# Designing a minibinder against an AP2/ERF domain-containing protein

Target sequence: MPSIEIAGRAGLVDQEDMHYLDEAGWTFRASGDTGYVQRFLYEQGKYVGLEMLHRLITDCPEGKVVDHINGDGMDNRRANLRICSHAENLRNRKIHSNNKCGIKGVSYDPSSSIRPWRAKINVDRKRISLGRFACAEDAQEAYRAAAKKYHGEFARFA

Starting binder: SSEKVARNFIKFYRDMKRKGVSLEELVLLVGFMVYLYSNDAIDTIEYLGEELGEETYDRLAELNAKIETKEQAEEFVRALFEAIDKL

Everything said here about binding comes from computed structures and outcomes, not from measurements.

## Candidate 1

Is the predicted effect of the binder substitution Y37->N on affinity enhancing, neutral or detrimental?

Result: Neutral, so the starting binder remains the parent sequence. Its loop residue Y37 rests against target Y36, M52 and H54. Asparagine gives up M52, but hydrogen-bonds to target Y36, H54 and the V66 backbone and lies against V65. Polar contacts appear to compensate for the missing ring.

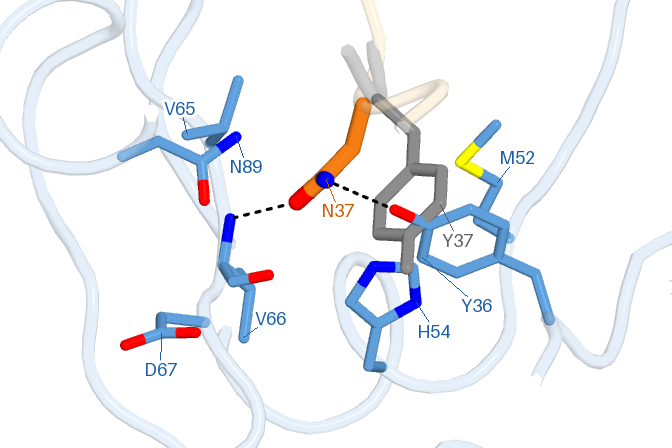
Y37->N, with the old side chain in gray, the new one in orange, and target residues including Y36, M52 and H54 in blue. The close-ups each come from a single predicted structure, whose polar contacts are dashed; some don't hold up in repeat predictions, and the text doesn't count them.

## Candidate 2

Before E50->D goes on an order sheet, is it expected to hurt binding?

Result: Yes, predicted binding suffers badly, and the parent sequence stays. Binder E50, on helix 3, forms salt bridges with target R118 and K120. The variant has no reliable pose. Aspartate keeps the charge but is one carbon shorter, so it may not reach this basic patch.

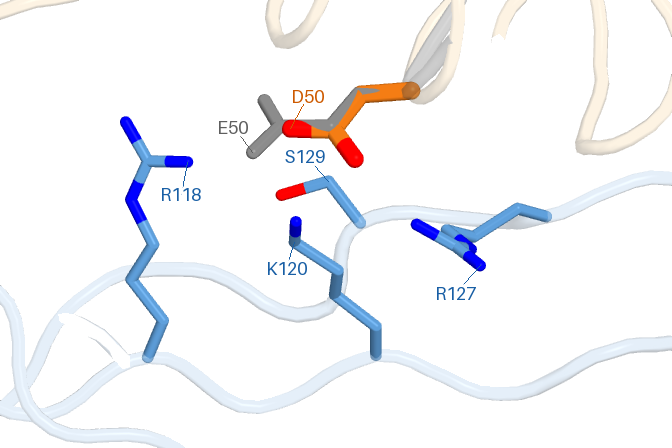
E50->D beside target R118, K120 and R127.

## Candidate 3

Does E68->K tend to improve or spoil modelled binding?

Result: It spoils it severely and is dropped. Binder E68 sits in a loop and only grazes target G63, yet reversing its charge leaves the binder's placement uncertain. So light a contact does not explain the loss.

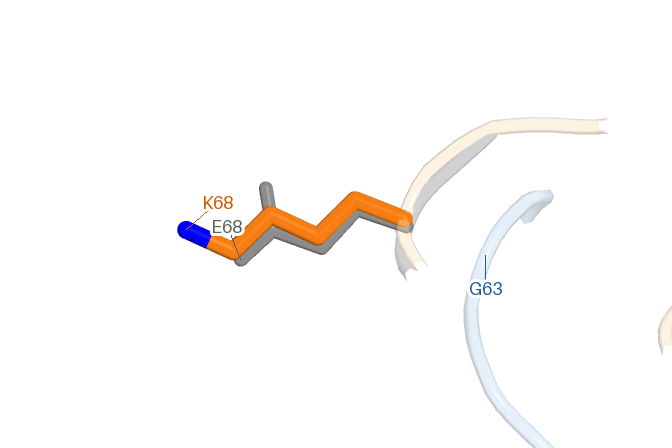
E68->K near target G63.

## Candidate 4

Is predicted binding diminished in the I42->A variant?

Result: Yes, clearly diminished, and isoleucine stays. From helix 3, binder I42 presses against target N89, L90 and R93. With alanine, no dependable pose emerges. A methyl group probably covers too little of the leucine and the nonpolar stem of the arginine.

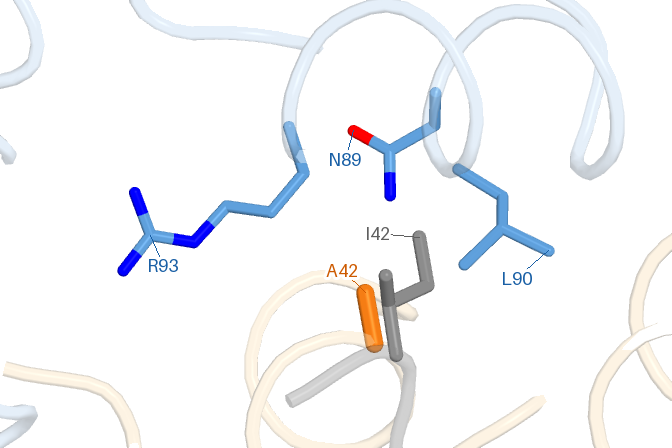
I42->A with target N89, L90 and R93.

## Candidate 5

Should I67->Y be considered a predicted gain-of-binding variant?

Result: No, it loses heavily in the model and is discarded. Binder I67 lies in a loop against target H86. The tyrosine variant cannot be placed with confidence, which suggests that the site is particular about side-chain shape.

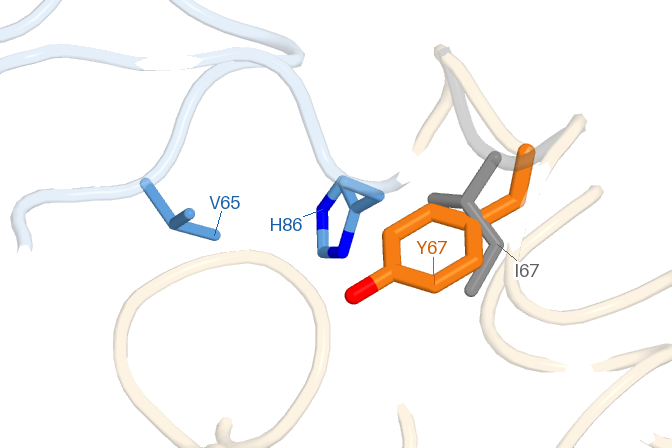
I67->Y next to target V65 and H86.

## Candidate 6

How would you classify the computed effect of G53->Q with I67->F?

Result: Strongly detrimental, so neither is kept. In the parent sequence, loop residue G53 brushes target R127 and I67 meets target H86. The variant has no trustworthy pose. A second aromatic failure at position 67 fits a shape preference, but removing a loop glycine could also strain the backbone.

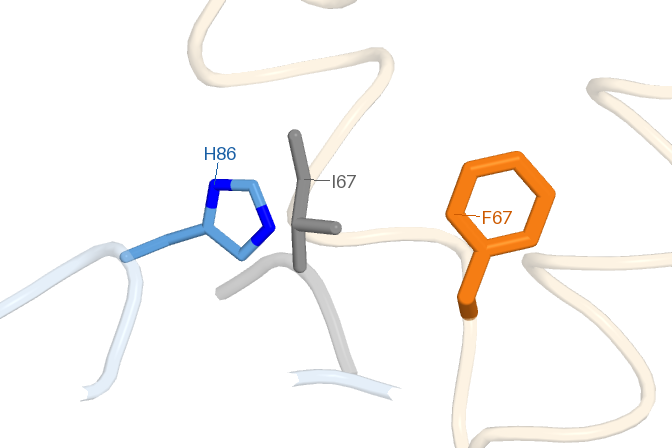
I67->F beside target H86.

## Candidate 7

Before ordering E54->D with I67->V, should we expect binding to suffer?

Result: Yes, the predicted loss is large, and both are set aside. Binder E54, on helix 4, hydrogen-bonds to target N122, while I67 contacts target H86. Each substitution removes a carbon, and no convincing pose remains. Lost reach at either site could be responsible.

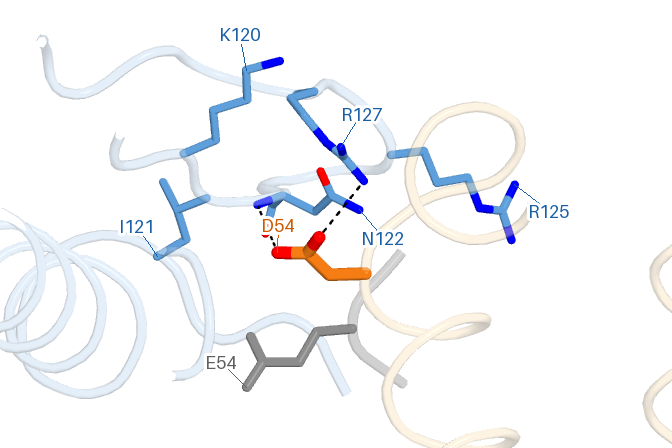
E54->D among target K120, N122, R125 and R127.

## Candidate 8

Would L29->F with D43->I improve or spoil predicted binding?

Result: The pair spoils it badly, leaving the parent sequence unchanged. Binder L29, on helix 2, leans on target Y47, and binder D43, on helix 3, forms a salt bridge with target R93. The variant's pose is unresolved. Isoleucine cannot pair with a charge and phenylalanine adds bulk, but their effects cannot be separated.

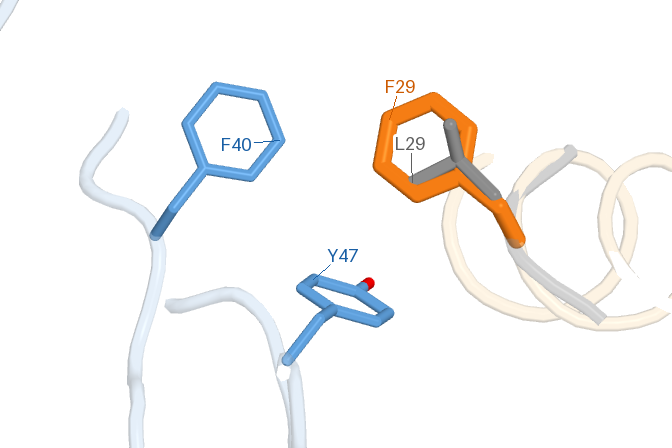
L29->F near target F40 and Y47.

## Candidate 9

Is modelled binding diminished by M33->V with D43->Y?

Result: Yes, greatly, and neither carries forward. Binder M33 extends from helix 2 to target R29 and L50. Valine is shorter and branched, while tyrosine removes the charge that pairs binder D43 with target R93. Either could account for the lack of a credible pose.

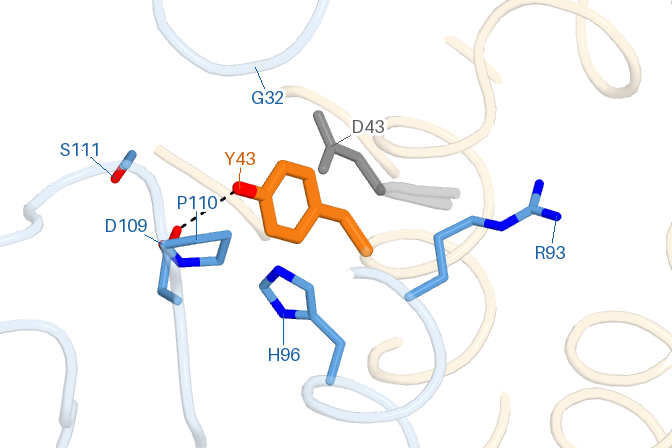
D43->Y with target residues including R93, H96 and D109.

## Candidate 10

Does S38->R with Y57->F count as a computed gain in binding?

Result: No, it is a large predicted loss, and both are dropped. Binder S38, on helix 3, hydrogen-bonds to target N89, whereas Y57, on helix 4, only skims target K94. No reliable pose is found. Putting a long cation in place of a small hydrogen-bonding residue seems the likelier cause, though neither is tested alone.

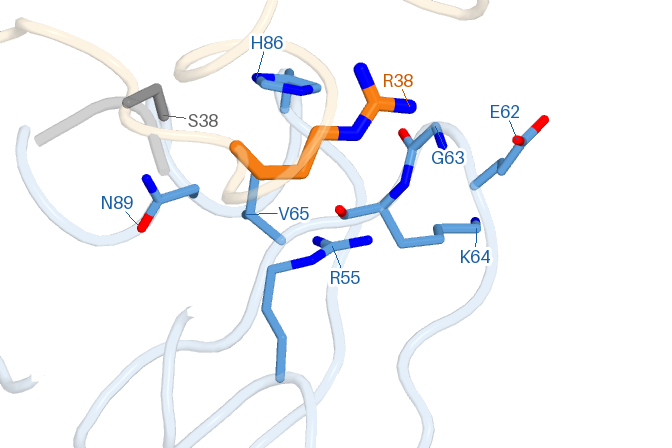
S38->R among target R55, H86 and N89.

## Candidate 11

Is K4->T with A61->F predicted to be enhancing, neutral or detrimental?

Result: Very detrimental, and the parent sequence stands. Binder K4, on helix 1, has no lasting target contact, and A61, on helix 4, just reaches target L90. The variant cannot be positioned reliably. A phenyl ring might crowd the site, but these sparse contacts do not settle the cause.

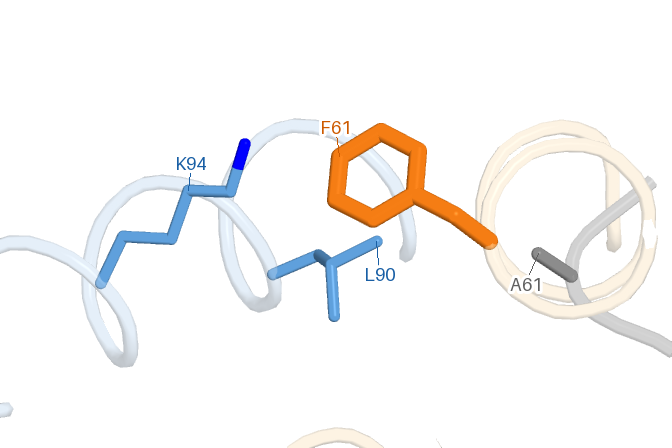
A61->F near target L90 and K94.

## Candidate 12

Before we order Y37->D with E55->D, is the pair expected to hurt binding?

Result: No, it clearly helps in the model, and this becomes the parent sequence. Binder D37 keeps contact with target M52 and hydrogen-bonds to H54, giving up the ring's contact with target Y36. On helix 4, D55 loses the packing and salt bridge that E55 has with target R125.

Elsewhere, binder S38 gains a hydrogen bond to target H86, and binder E50 loses its bridge to target R118 while settling against R127. A small polar residue at 37 may let the neighboring helix seat better, but neither substitution can be credited alone.

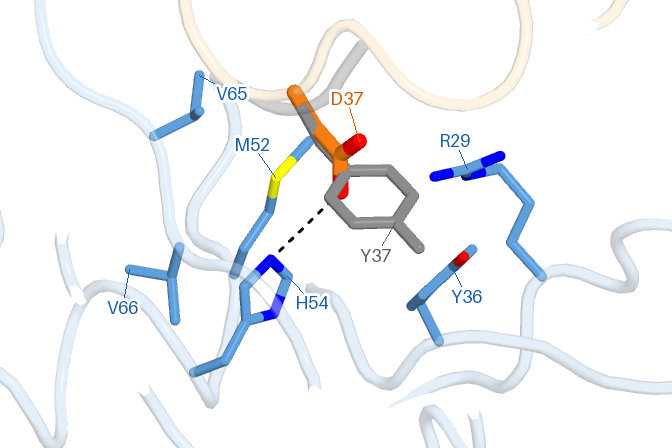
Y37->D with target Y36, M52 and H54.

## Candidate 13

Does A65->Q with I67->V tend to improve or spoil computed binding?

Result: It spoils it severely, so candidate 12 remains the parent sequence. Binder A65, on helix 4, sits against target A87, beside the contact between binder I67 and target H86. The variant yields no dependable pose. Glutamine may be too large for this spot, or valine too short.

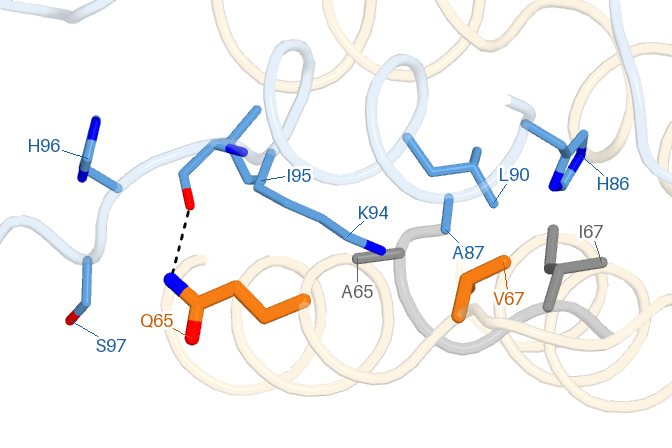
A65->Q and I67->V near target H86, A87 and L90.

## Candidate 14

Is predicted binding diminished in the E46->I variant?

Result: No, it is clearly enhanced, and this is the new parent sequence. Binder E46, on helix 3, makes no persistent target contact. Isoleucine nestles against target K94 and S97, and binder E50 gains a backbone hydrogen bond with target R127. Lysine has a long hydrocarbon stem, so added nonpolar packing plausibly explains the gain.

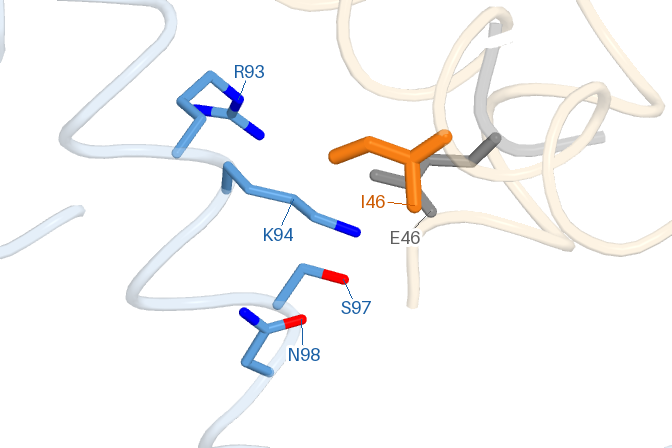
E46->I beside target R93, K94 and S97.

## Candidate 15

Should S1->G with D43->A be considered a gain-of-binding variant in the model?

Result: No, predicted binding falls sharply, and neither is kept. At the binder's N-terminus, glycine turns a glancing contact with target D33 into a backbone hydrogen bond. However, A43 loses the salt bridge to target R93. A bridge between binder D55 and target R125, present again in the current parent sequence, also disappears. Losing D43 is the likelier cause, since all three candidates that replace it fare badly, though each carries a second substitution.

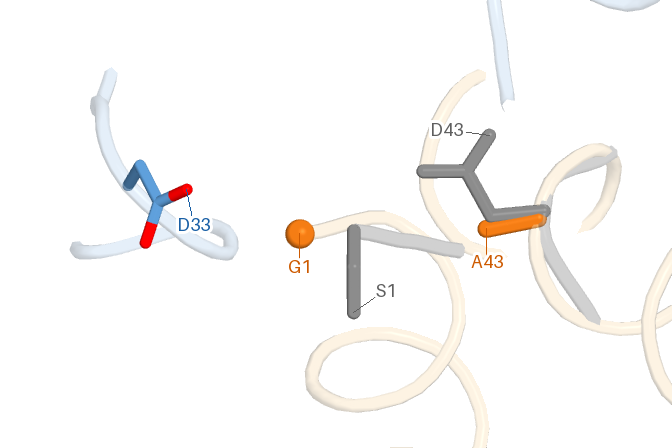
S1->G and D43->A, with target D33.

## Candidate 16

How would you classify the predicted effect of I46->V on affinity?

Result: Plainly detrimental, so I46 stays. Valine still touches target K94 but no longer reaches S97. Binder N39 gains a hydrogen bond to target R93, while binder E50 loses its backbone bond with target R127 and binder D55 its bridge to target R125. Isoleucine's extra carbon appears to help seat this part of the interface.

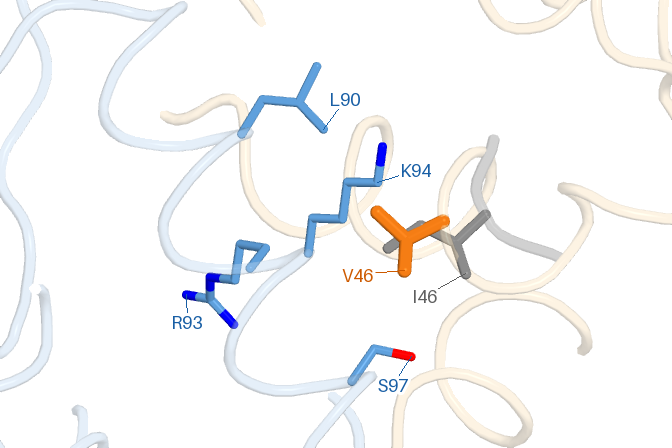
I46->V with target K94 and S97.

## Candidate 17

Before N39->W with A65->F is ordered, is it predicted to hurt binding?

Result: Yes, severely, and both are discarded. Binder N39, on helix 3, hydrogen-bonds to target Y36 and N89 and lies along R93, while binder A65 fits against target A87. With two large rings, no convincing pose is found. Crowding at either site or lost hydrogen bonds could explain this.

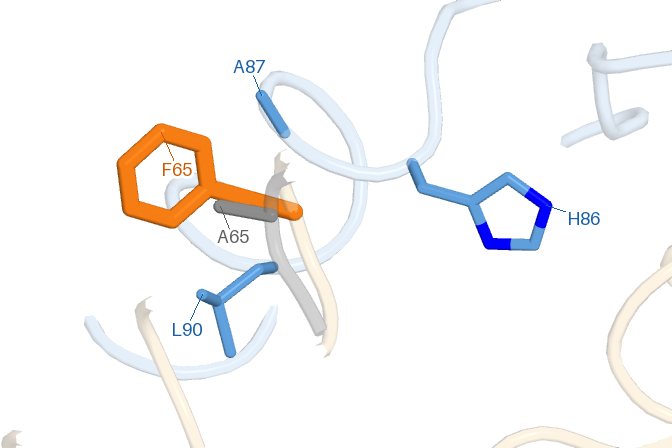
A65->F near target H86, A87 and L90.

## Candidate 18

Would E50->Q with D55->Y improve or spoil modelled binding?

Result: The pair clearly spoils it, and the parent sequence is retained. Binder E50 contacts target R127 and binder D55 pairs with target R125, but neither replacement holds a steady contact. Binder I46 also slips off target K94. Removing two negative charges probably reduces attraction to this basic surface, though their shares are unknown.

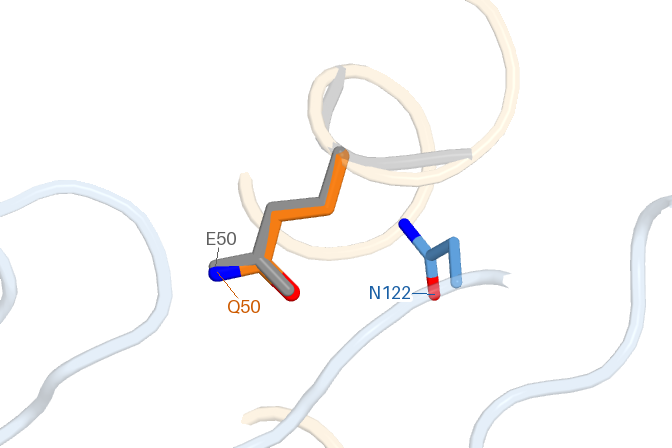
E50->Q, with target N122.

## What the predictions favor

The best design is candidate 14, which carries Y37->D, E46->I and E55->D and is predicted to bind far better than the starting binder.

Final binder: SSEKVARNFIKFYRDMKRKGVSLEELVLLVGFMVYLDSNDAIDTIIYLGEELGEDTYDRLAELNAKIETKEQAEEFVRALFEAIDKL

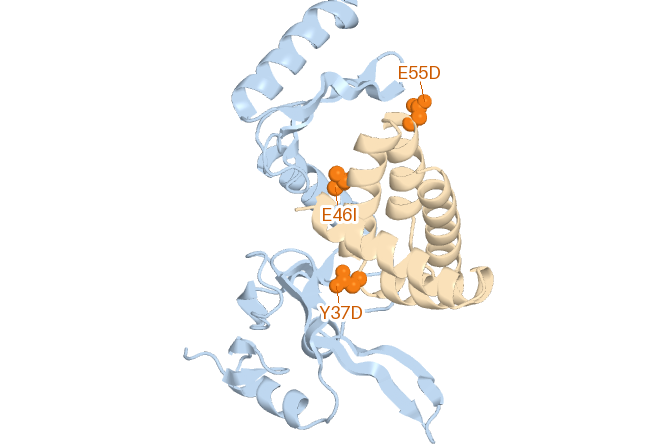
The final complex, with the target in pale blue, the binder in pale orange and side chains that differ from the start as orange spheres.

The predictions favor a binder whose helix 3 lays nonpolar side chains along the target's N89 to S97 stretch. Isoleucine is preferred to alanine at binder position 42, and to both glutamate and valine at 46. Nearby, binder A65 and I67 fit against target A87 and H86. Binder Y35 and L36, never varied, cover target E62 and G63, and L50, M52 and R55, respectively.

Acidic residues complement the target's basic ones. In the final model, binder D40 pairs with target R29, D43 with R93, E51 with K120 and D55 with R125, while binder E50 lies against target R127. Small polar side chains at binder positions 38 and 39 hydrogen-bond to target N89, and position 37 accepts asparagine or aspartate in place of tyrosine.

The predictions argue against shortening binder I42, I46 or E50, putting tyrosine at 67, or reversing the charge at 68. Evidence from paired substitutions, which is less certain, also discourages removing the acid at 43, adding bulk at 38, 39, 61 or 65, and using valine or phenylalanine at 67.